A lone tryptophan, the only one in the target, marks the surface considered here. The target is a DUF2508 domain-containing protein from Kurthia, and the binder is a nanobody, a single antibody domain that reaches its partner mainly through three loops, CDR1, CDR2 and CDR3. Structures and outcomes alike are computed, not measured: the effect of each sequence change is inferred from how a structure prediction model rates the interface. Whether any of these designs binds in reality is unknown.

Target sequence: MLEKFKVEDAQKAQWLYDSAEDTLAEIQTFLKAGHYAAAEIATEELHDNINQIRMLSKAKKDHDRLVRLAKSLKDKNIQAEVISCTSTHSI
Starting nanobody sequence: QVQLQESGGGLVQAGGSLRLSCAASGSVSGIHSVGWYRQAPGKQRELVAVINSRGIYYADSVKGRFTISRDNAKNTVYLQMDSLRPEDTAVYYCNAFLRYSGGEQYWGQGTQVTVSS

This is the structural model for those sequences.
Amino acid sequence: MLEKFKVEDAQKAQWLYDSAEDTLAEIQTFLKAGHYAAAEIATEELHDNINQIRMLSKAKKDHDRLVRLAKSLKDKNIQAEVISCTSTHSI
Amino acid sequence: QVQLQESGGGLVQAGGSLRLSCAASGSVSGIHSVGWYRQAPGKQRELVAVINSRGIYYADSVKGRFTISRDNAKNTVYLQMDSLRPEDTAVYYCNAFLRYSGGEQYWGQGTQVTVSS
Repeated sequence: MLEKFKVEDAQKAQWLYDSAEDTLAEIQTFLKAGHYAAAEIATEELHDNINQIRMLSKAKKDHDRLVRLAKSLKDKNIQAEVISCTSTHSI
Repeated sequence: QVQLQESGGGLVQAGGSLRLSCAASGSVSGIHSVGWYRQAPGKQRELVAVINSRGIYYADSVKGRFTISRDNAKNTVYLQMDSLRPEDTAVYYCNAFLRYSGGEQYWGQGTQVTVSS
């Protein structure tokens, strides 16, 4: 769970997962009972839950990409400083 | 254990209104969804309305006349029944799915609604 989502999103992601499991069980119950329109309403809730989970996962992926970019820029800046320092030794 | 208690049934003339309540008590961690069912003598139990966090369903026979709503602070769901007809006469039951239970359901004991012509 935590590896797939930002730390601040972990509790919300867990709530969405638990809600999805409850909704899946509800859909199964309605289908077995022949309440197909009620089952259809429950599938709309499941769709929304999964969409929200997907959006939280995307936010984590975007965040990790920015962190990697920032690290790469710091590494290049350190190398550039070393090169610049060497250049300023010539009289 | 969770218990559901229905109230608000009774005798009313055609065209009248009633408001049913379904109150949950006991070790309740939260209600995921609630449905109202009804059963007239000699008929199968039928689904009337359902409310969950994202939407509401109404059976065609009651759409536009009945309104389902919930008060999460009171763990109570209501069924406002307007423009009542003799064919709405039935025992009305509430059914709840509980959160974090993997689909656990609870039923009330029912409340009689009688609509006279």

Residues are numbered sequentially along each chain, not by an antibody scheme. The tryptophan is target Trp15. Around it, the helical site offers two kinds of surface: acidic residues (Asp18, Asp22, Glu26, Glu45 and Asp48) and a greasy patch that includes Phe30, Ile41 and Ala42. The starting nanobody has no reliable modelled pose on this site, so its contacts cannot be read. Each candidate below is compared with the working design, the best sequence so far.

The first candidate carries two CDR3 mutations, L98I and Q105Y. The pair is predicted to be deleterious, and the working design stays as it is. L98I only reshapes an aliphatic side chain, while Q105Y replaces a polar amide with a larger aromatic ring. Without a dependable pose, the contacts cannot say why the pair falls short.

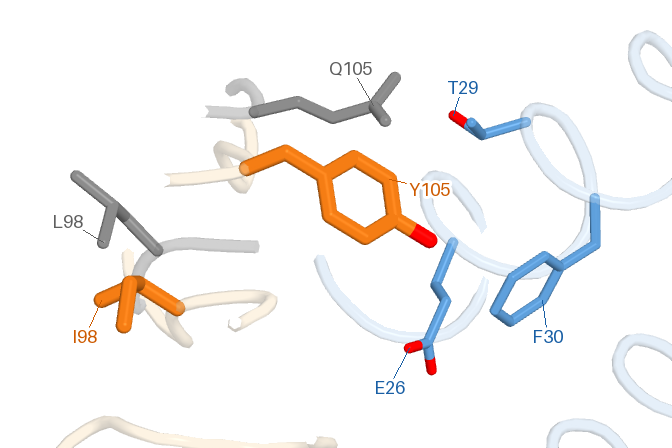
L98I and Q105Y near target Glu26, Thr29 and Phe30, with the old side chains in gray, the new ones in orange and the target residues in blue. In every panel, a dashed line is a polar contact in that particular model; the discussion ignores those that don't recur across predictions.

F97R, also in CDR3, underperforms the working design in silico and is not kept. It exchanges a large hydrophobic ring for a long, positively charged chain. Positive charge might be expected to suit so acidic a site, but neither version is placed reliably here, so the result has no structural explanation.

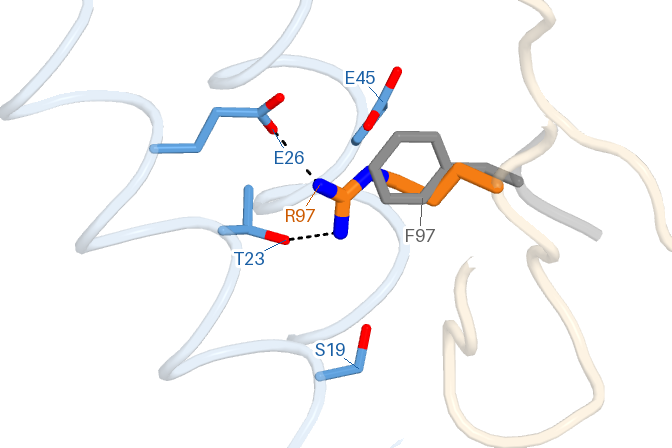
F97R near target Ser19, Thr23, Glu26 and Glu45, with the earlier binder laid onto the new pose.

L98I on its own is predicted to be neutral, and the working design is retained. Leucine and isoleucine are similar in size and equally nonpolar, which fits the absence of change. Since L98I alone costs nothing, the decline of the earlier pair probably depends on Q105Y, either by itself or in combination.

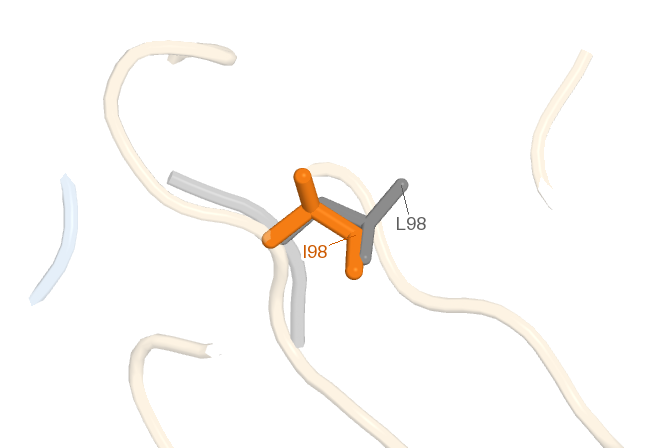
L98I, with no target residue close enough to be drawn.

In CDR2, N52G leaves predicted affinity about where it was, and the mutation is not carried forward. It removes a polar side chain entirely. With no trustworthy pose, it remains unclear whether Asn52 has any role at this stage.

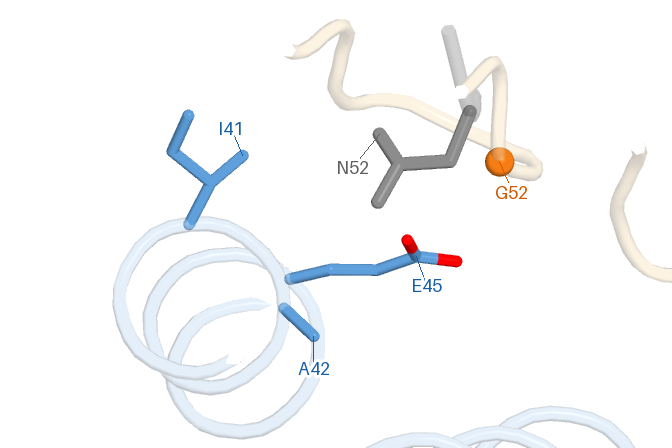
N52G near target Ile41, Ala42 and Glu45.

G103N, in CDR3, is predicted to be deleterious, so Gly103 remains. The mutation adds a polar side chain where there was none. Asparagine is also less flexible than glycine, which may matter in a loop, but no contact is defined well enough to test that idea.

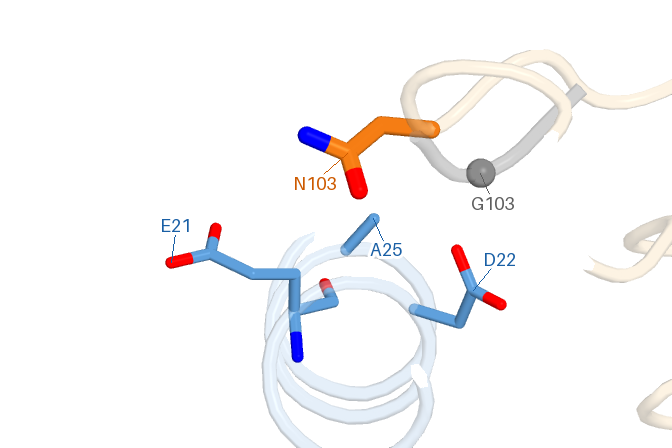
G103N near target Glu21, Asp22 and Ala25.

I56V, in CDR2, is predicted to be neutral and is set aside. Valine is slightly smaller than isoleucine but just as nonpolar, so a minimal effect is unsurprising.

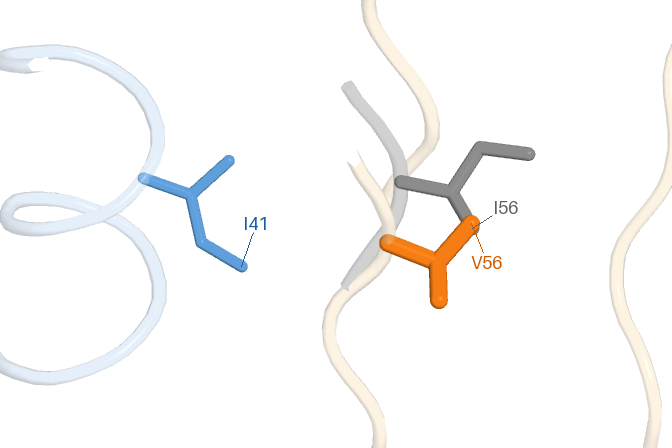
I56V near target Ile41.

The next candidate combines V50W in CDR2 with R99H in CDR3. It outperforms the working design in silico, and both mutations are carried forward. The binder now has readable contacts: Trp50 lies against target Phe30, Ile41 and Ala42, while His99 rests on target Trp15. A broad aromatic ring plausibly suits the greasy patch, and histidine can stack on tryptophan. Because the two mutations arrive together, the gain cannot be divided between them.

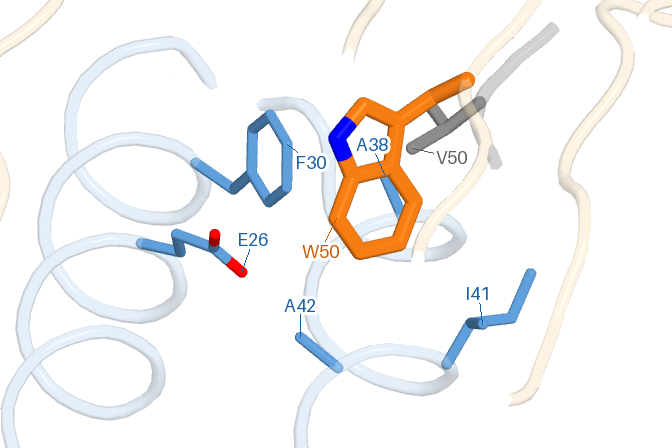
V50W, from the pair V50W and R99H, near target Glu26, Phe30, Ala38, Ile41 and Ala42.

S53E, in CDR2, is predicted to be beneficial and joins the working design. Ser53 hydrogen-bonds to target Glu45; Glu53 instead sits against that same residue, an unpromising meeting of two acids. Elsewhere, binder Leu47 gains contact with target Phe30, and Trp50 now both touches and hydrogen-bonds to target Glu26. Against this, Asn52 loses its hydrogen bond to Glu45, Phe97 its contact with Thr29, and Tyr100 a backbone hydrogen bond to Asp22. The benefit may come from the rearranged surroundings, since the local contact does not account for it.

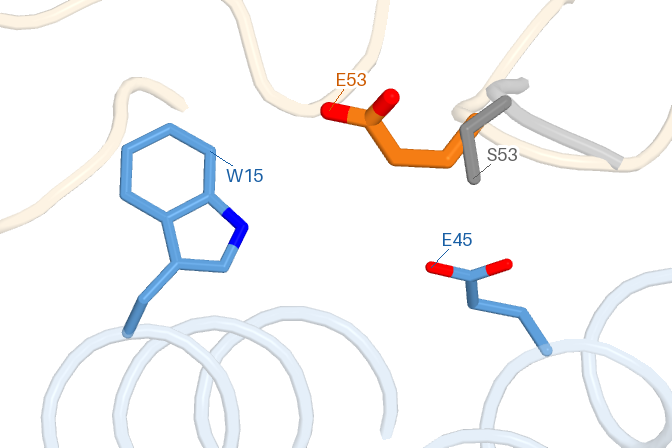
S53E near target Trp15 and Glu45.

N52R in CDR2 and F97Y in CDR3 are tried together. The candidate is predicted to be strongly deleterious, and neither mutation is kept. In the working design, Asn52 lies against target Glu45 and Phe97 against target Ala25 and Glu26; in the candidate the reliable pose is gone. An arginine facing Glu45 looks reasonable on charge alone, so the contacts do not explain the collapse, nor can either mutation be singled out.

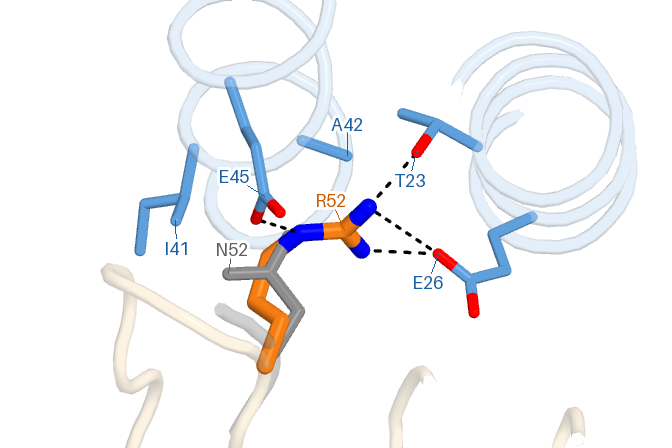
N52R, from the pair N52R and F97Y, near target Thr23, Glu26, Ile41, Ala42 and Glu45.

The next pair is H32R in CDR1 with F97K in CDR3. Predicted affinity decreases sharply, and the working design is unchanged. Before the mutations, His32 touches target Ser19 and Asp22 and hydrogen-bonds to Thr23 and Glu26, while Phe97 covers Ala25 and Glu26. No dependable pose survives. Losing the well-connected His32 may contribute, but the pair does not separate its effect from that of Lys97.

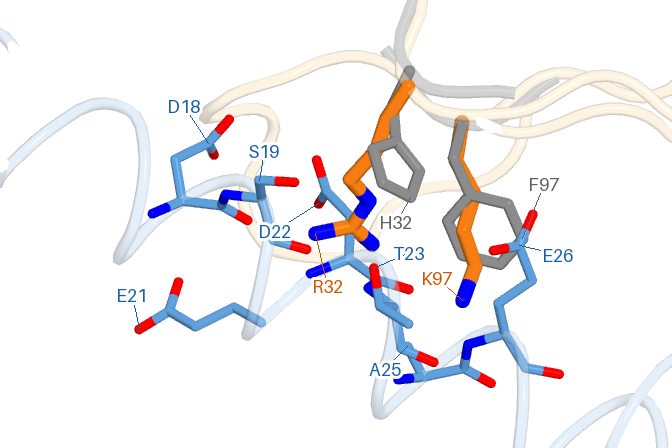
H32R and F97K near target Asp18, Ser19, Glu21, Asp22, Thr23, Ala25 and Glu26, with the variant laid onto the earlier design's pose.

E53D, back in CDR2, is predicted to be severely deleterious and is rejected. It keeps the negative charge but shortens the side chain, and Asp53 is left close to the like-charged target Glu45. His32 and Asn52 gain hydrogen bonds to Glu45, and Tyr100 gains a backbone hydrogen bond to Asp22. Meanwhile, His99 no longer rests on target Trp15, Trp50 loses its hydrogen bond to Glu26, and His32 its contact with Ser19. The lost aromatic contact at Trp15 is one plausible source of the penalty.

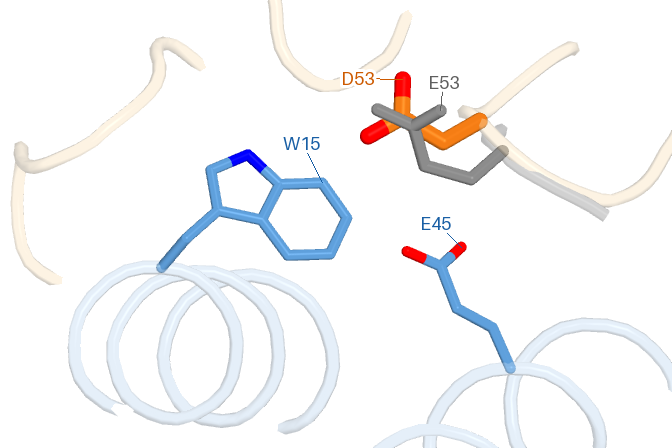
E53D near target Trp15 and Glu45.

Y100H, in CDR3, underperforms in silico, and Tyr100 stays. The tyrosine lies across target Gln14, Trp15 and Asp18, its side chain hydrogen-bonds to the backbone of Trp15, and its own backbone hydrogen-bonds to Asp18. His100 touches and hydrogen-bonds to Asp18 only, and neighboring His99 loses its hydrogen bond to the same residue. The smaller ring probably covers too little of the surface around Trp15.

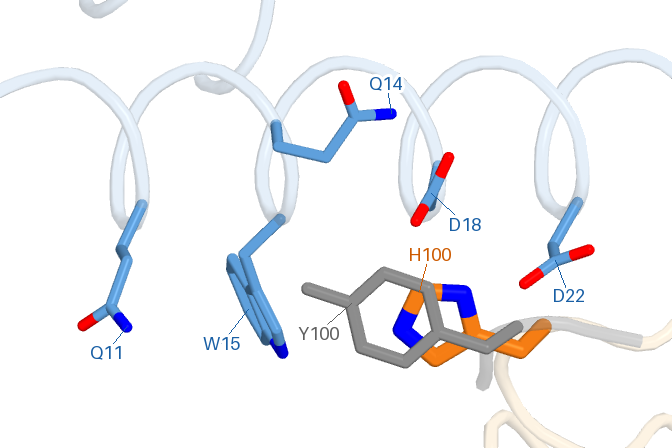
Y100H near target Gln11, Gln14, Trp15, Asp18 and Asp22.

F97R now returns, this time in a working design with a readable pose. It is predicted to be beneficial and is carried forward. Phe97 lies against target Ala25 and Glu26. Arg97 keeps both contacts and adds a salt bridge with Glu26, a hydrogen bond to Thr29 and another to the backbone of Ala25, while binder Gln105 gives up its hydrogen bond to Thr29. Opposite charges offer a natural reason for the gain. The same mutation fared poorly in the starting sequence, which suggests that its value depends on the surrounding interface.

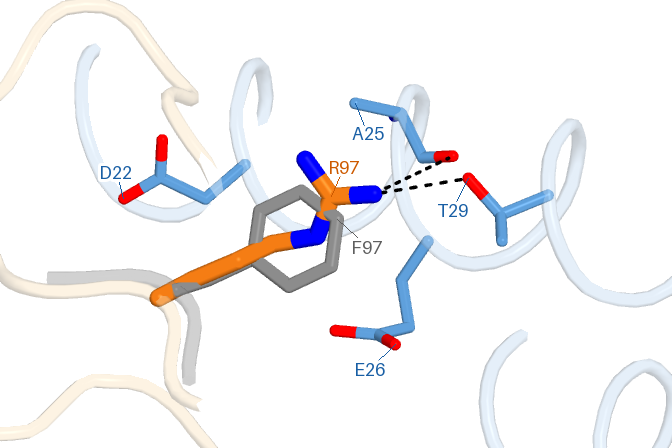
F97R near target Asp22, Ala25, Glu26 and Thr29.

N52Q, in CDR2, outperforms the working design in silico and replaces it. Asn52 only lies against target Glu45; Gln52 keeps that contact and adds a hydrogen bond to Thr23. Binder Gly55 also gains a backbone hydrogen bond to Glu45. In exchange, Ser33 loses its hydrogen bond to Glu26, and Glu53 and Arg54 lose their side-chain packing against Glu45. Glutamine has the same amide group on a longer chain, and that extra length may be what lets it engage Thr23.

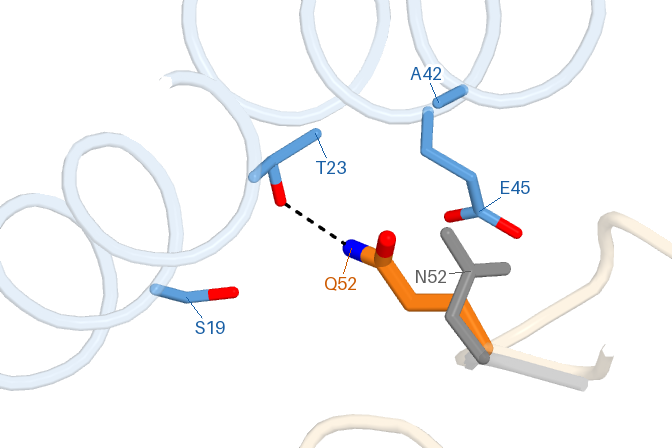
N52Q near target Ser19, Thr23, Ala42 and Glu45.

L98N, in CDR3, is predicted to be deleterious, and Leu98 is kept. Both side chains make only marginal contact with target Asp22, so any effect is likely indirect. Tyr100 loses its packing on Trp15 and its hydrogen bond to that residue's backbone. His32 trades a hydrogen bond to the backbone of Ser19 for one to the backbone of Thr23, Ser33 regains its hydrogen bond to Glu26, and Arg97 newly touches Asp22. A polar residue may support the loop less well than leucine.

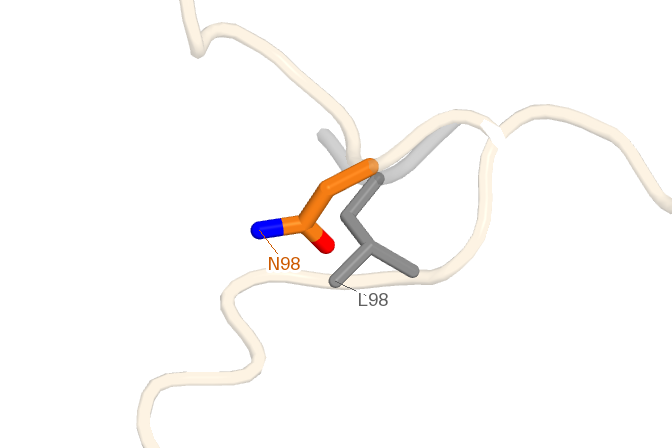
L98N, with no target residue close enough to be drawn.

S33Y, in CDR1, causes a large drop in predicted affinity and is discarded. Ser33 merely grazes target Glu26, whereas Tyr33 packs against Asp22 and Glu26 and hydrogen-bonds to the latter. Trp50 also gains a hydrogen bond to Glu26, and the one listed loss is His32's hydrogen bond to the backbone of Ser19. On contacts alone this looks favorable, so they do not explain the result; the bulk of tyrosine may strain its surroundings.

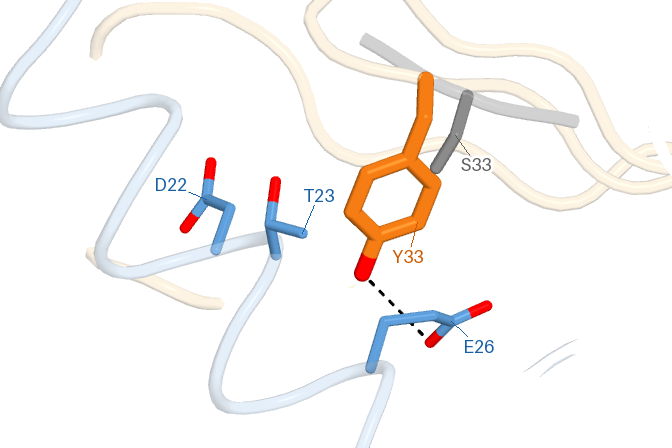
S33Y near target Asp22, Thr23 and Glu26.

L98Y and G103R, both in CDR3, are introduced together. The pair is predicted to be neutral, and neither mutation is adopted. Tyr98 touches Asp22 as marginally as Leu98 does. Arg103, by contrast, forms salt bridges with target Asp18, Glu21 and Asp22 and hydrogen-bonds to the backbone of Asp18, where Gly103 has almost no contact. Such exposed charge pairs may gain little after the cost of shedding water, though a hidden penalty from Tyr98 cannot be excluded.

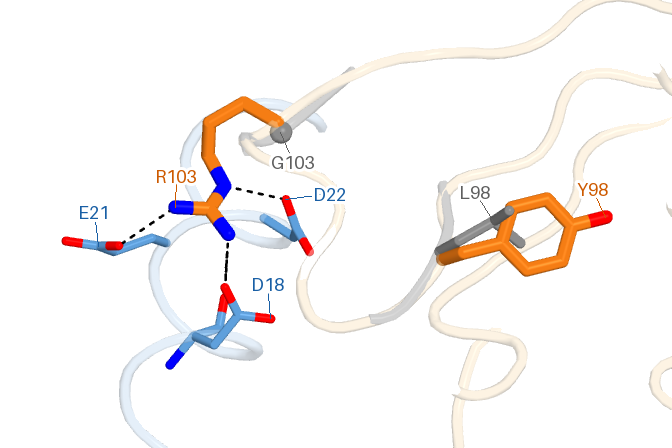
L98Y and G103R near target Asp18, Glu21 and Asp22.

H99K, in CDR3, is predicted to be deleterious, so His99 remains. His99 rests on target Trp15; Lys99 leaves it and only grazes Asp22. Ser33 and Trp50 gain hydrogen bonds to Glu26, and Trp50 reaches Ile41, but His32 loses its contacts with Ser19 and Tyr100 its hydrogen bond to the backbone of Trp15. Lysine has no aromatic ring to set against tryptophan, and its positive charge does not appear to compensate.

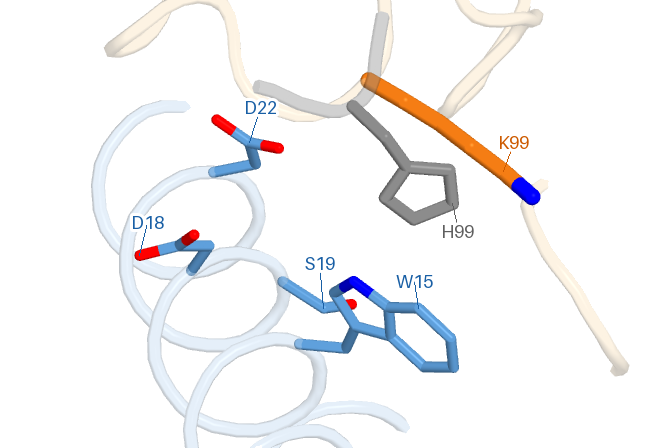
H99K near target Trp15, Asp18, Ser19 and Asp22.

The best design overall is therefore the one reached with N52Q. It carries V50W, N52Q, S53E, F97R and R99H, and is predicted to be far better than the starting nanobody, with a confidently modelled interface.

Final nanobody sequence: QVQLQESGGGLVQAGGSLRLSCAASGSVSGIHSVGWYRQAPGKQRELVAWIQERGIYYADSVKGRFTISRDNAKNTVYLQMDSLRPEDTAVYYCNARLHYSGGEQYWGQGTQVTVSS

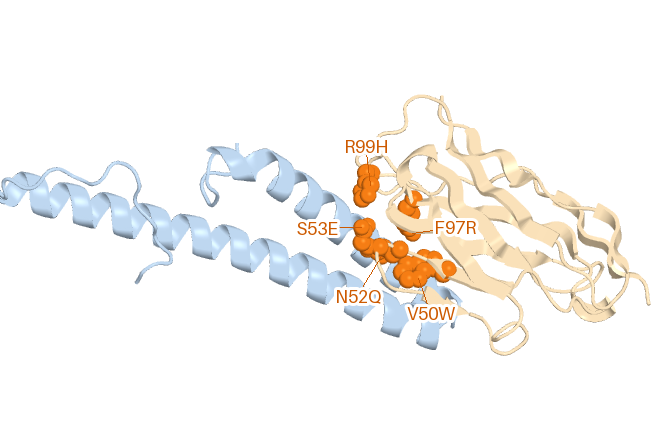
The whole final complex, with the target in pale blue, the binder in pale orange and the side chains that differ from the start shown as orange spheres.

The predictions favor a binder that meets this target with aromatic rings on its greasy surfaces and well-placed polar or charged groups on its acidic ones. Around target Trp15, they favor His99 and Tyr100: lysine at 99 and histidine at 100 both fare worse. Trp50 covers Phe30 and Ala42 and touches Glu26, although its benefit was only seen together with His99. Tyr57, never varied, adds contact with Ala37, Ala38 and Ile41.

Among the acidic residues, Arg97 pairs with Glu26, but only once the rest of the interface is in place; tyrosine and lysine at 97 were tried only in failing pairs, so their own effects are unknown. Position 52 favors a polar side chain long enough to engage Thr23, as glutamine does, while arginine there remains unresolved. His32 links Ser19, Asp22 and Thr23 and is best left alone, with the caution that its only replacement came alongside another mutation. Arg54, also untested, forms a salt bridge with Asp48.

Position 53 favors glutamate over both serine and the shorter aspartate, for reasons the contacts leave open. Position 33 favors a small residue over tyrosine. At 98, leucine and isoleucine appear interchangeable in the starting sequence, whereas asparagine is disfavored later. The broader caution is that extra contacts or charge pairs do not guarantee a better prediction: Tyr33 and Arg103 both add them without any predicted gain.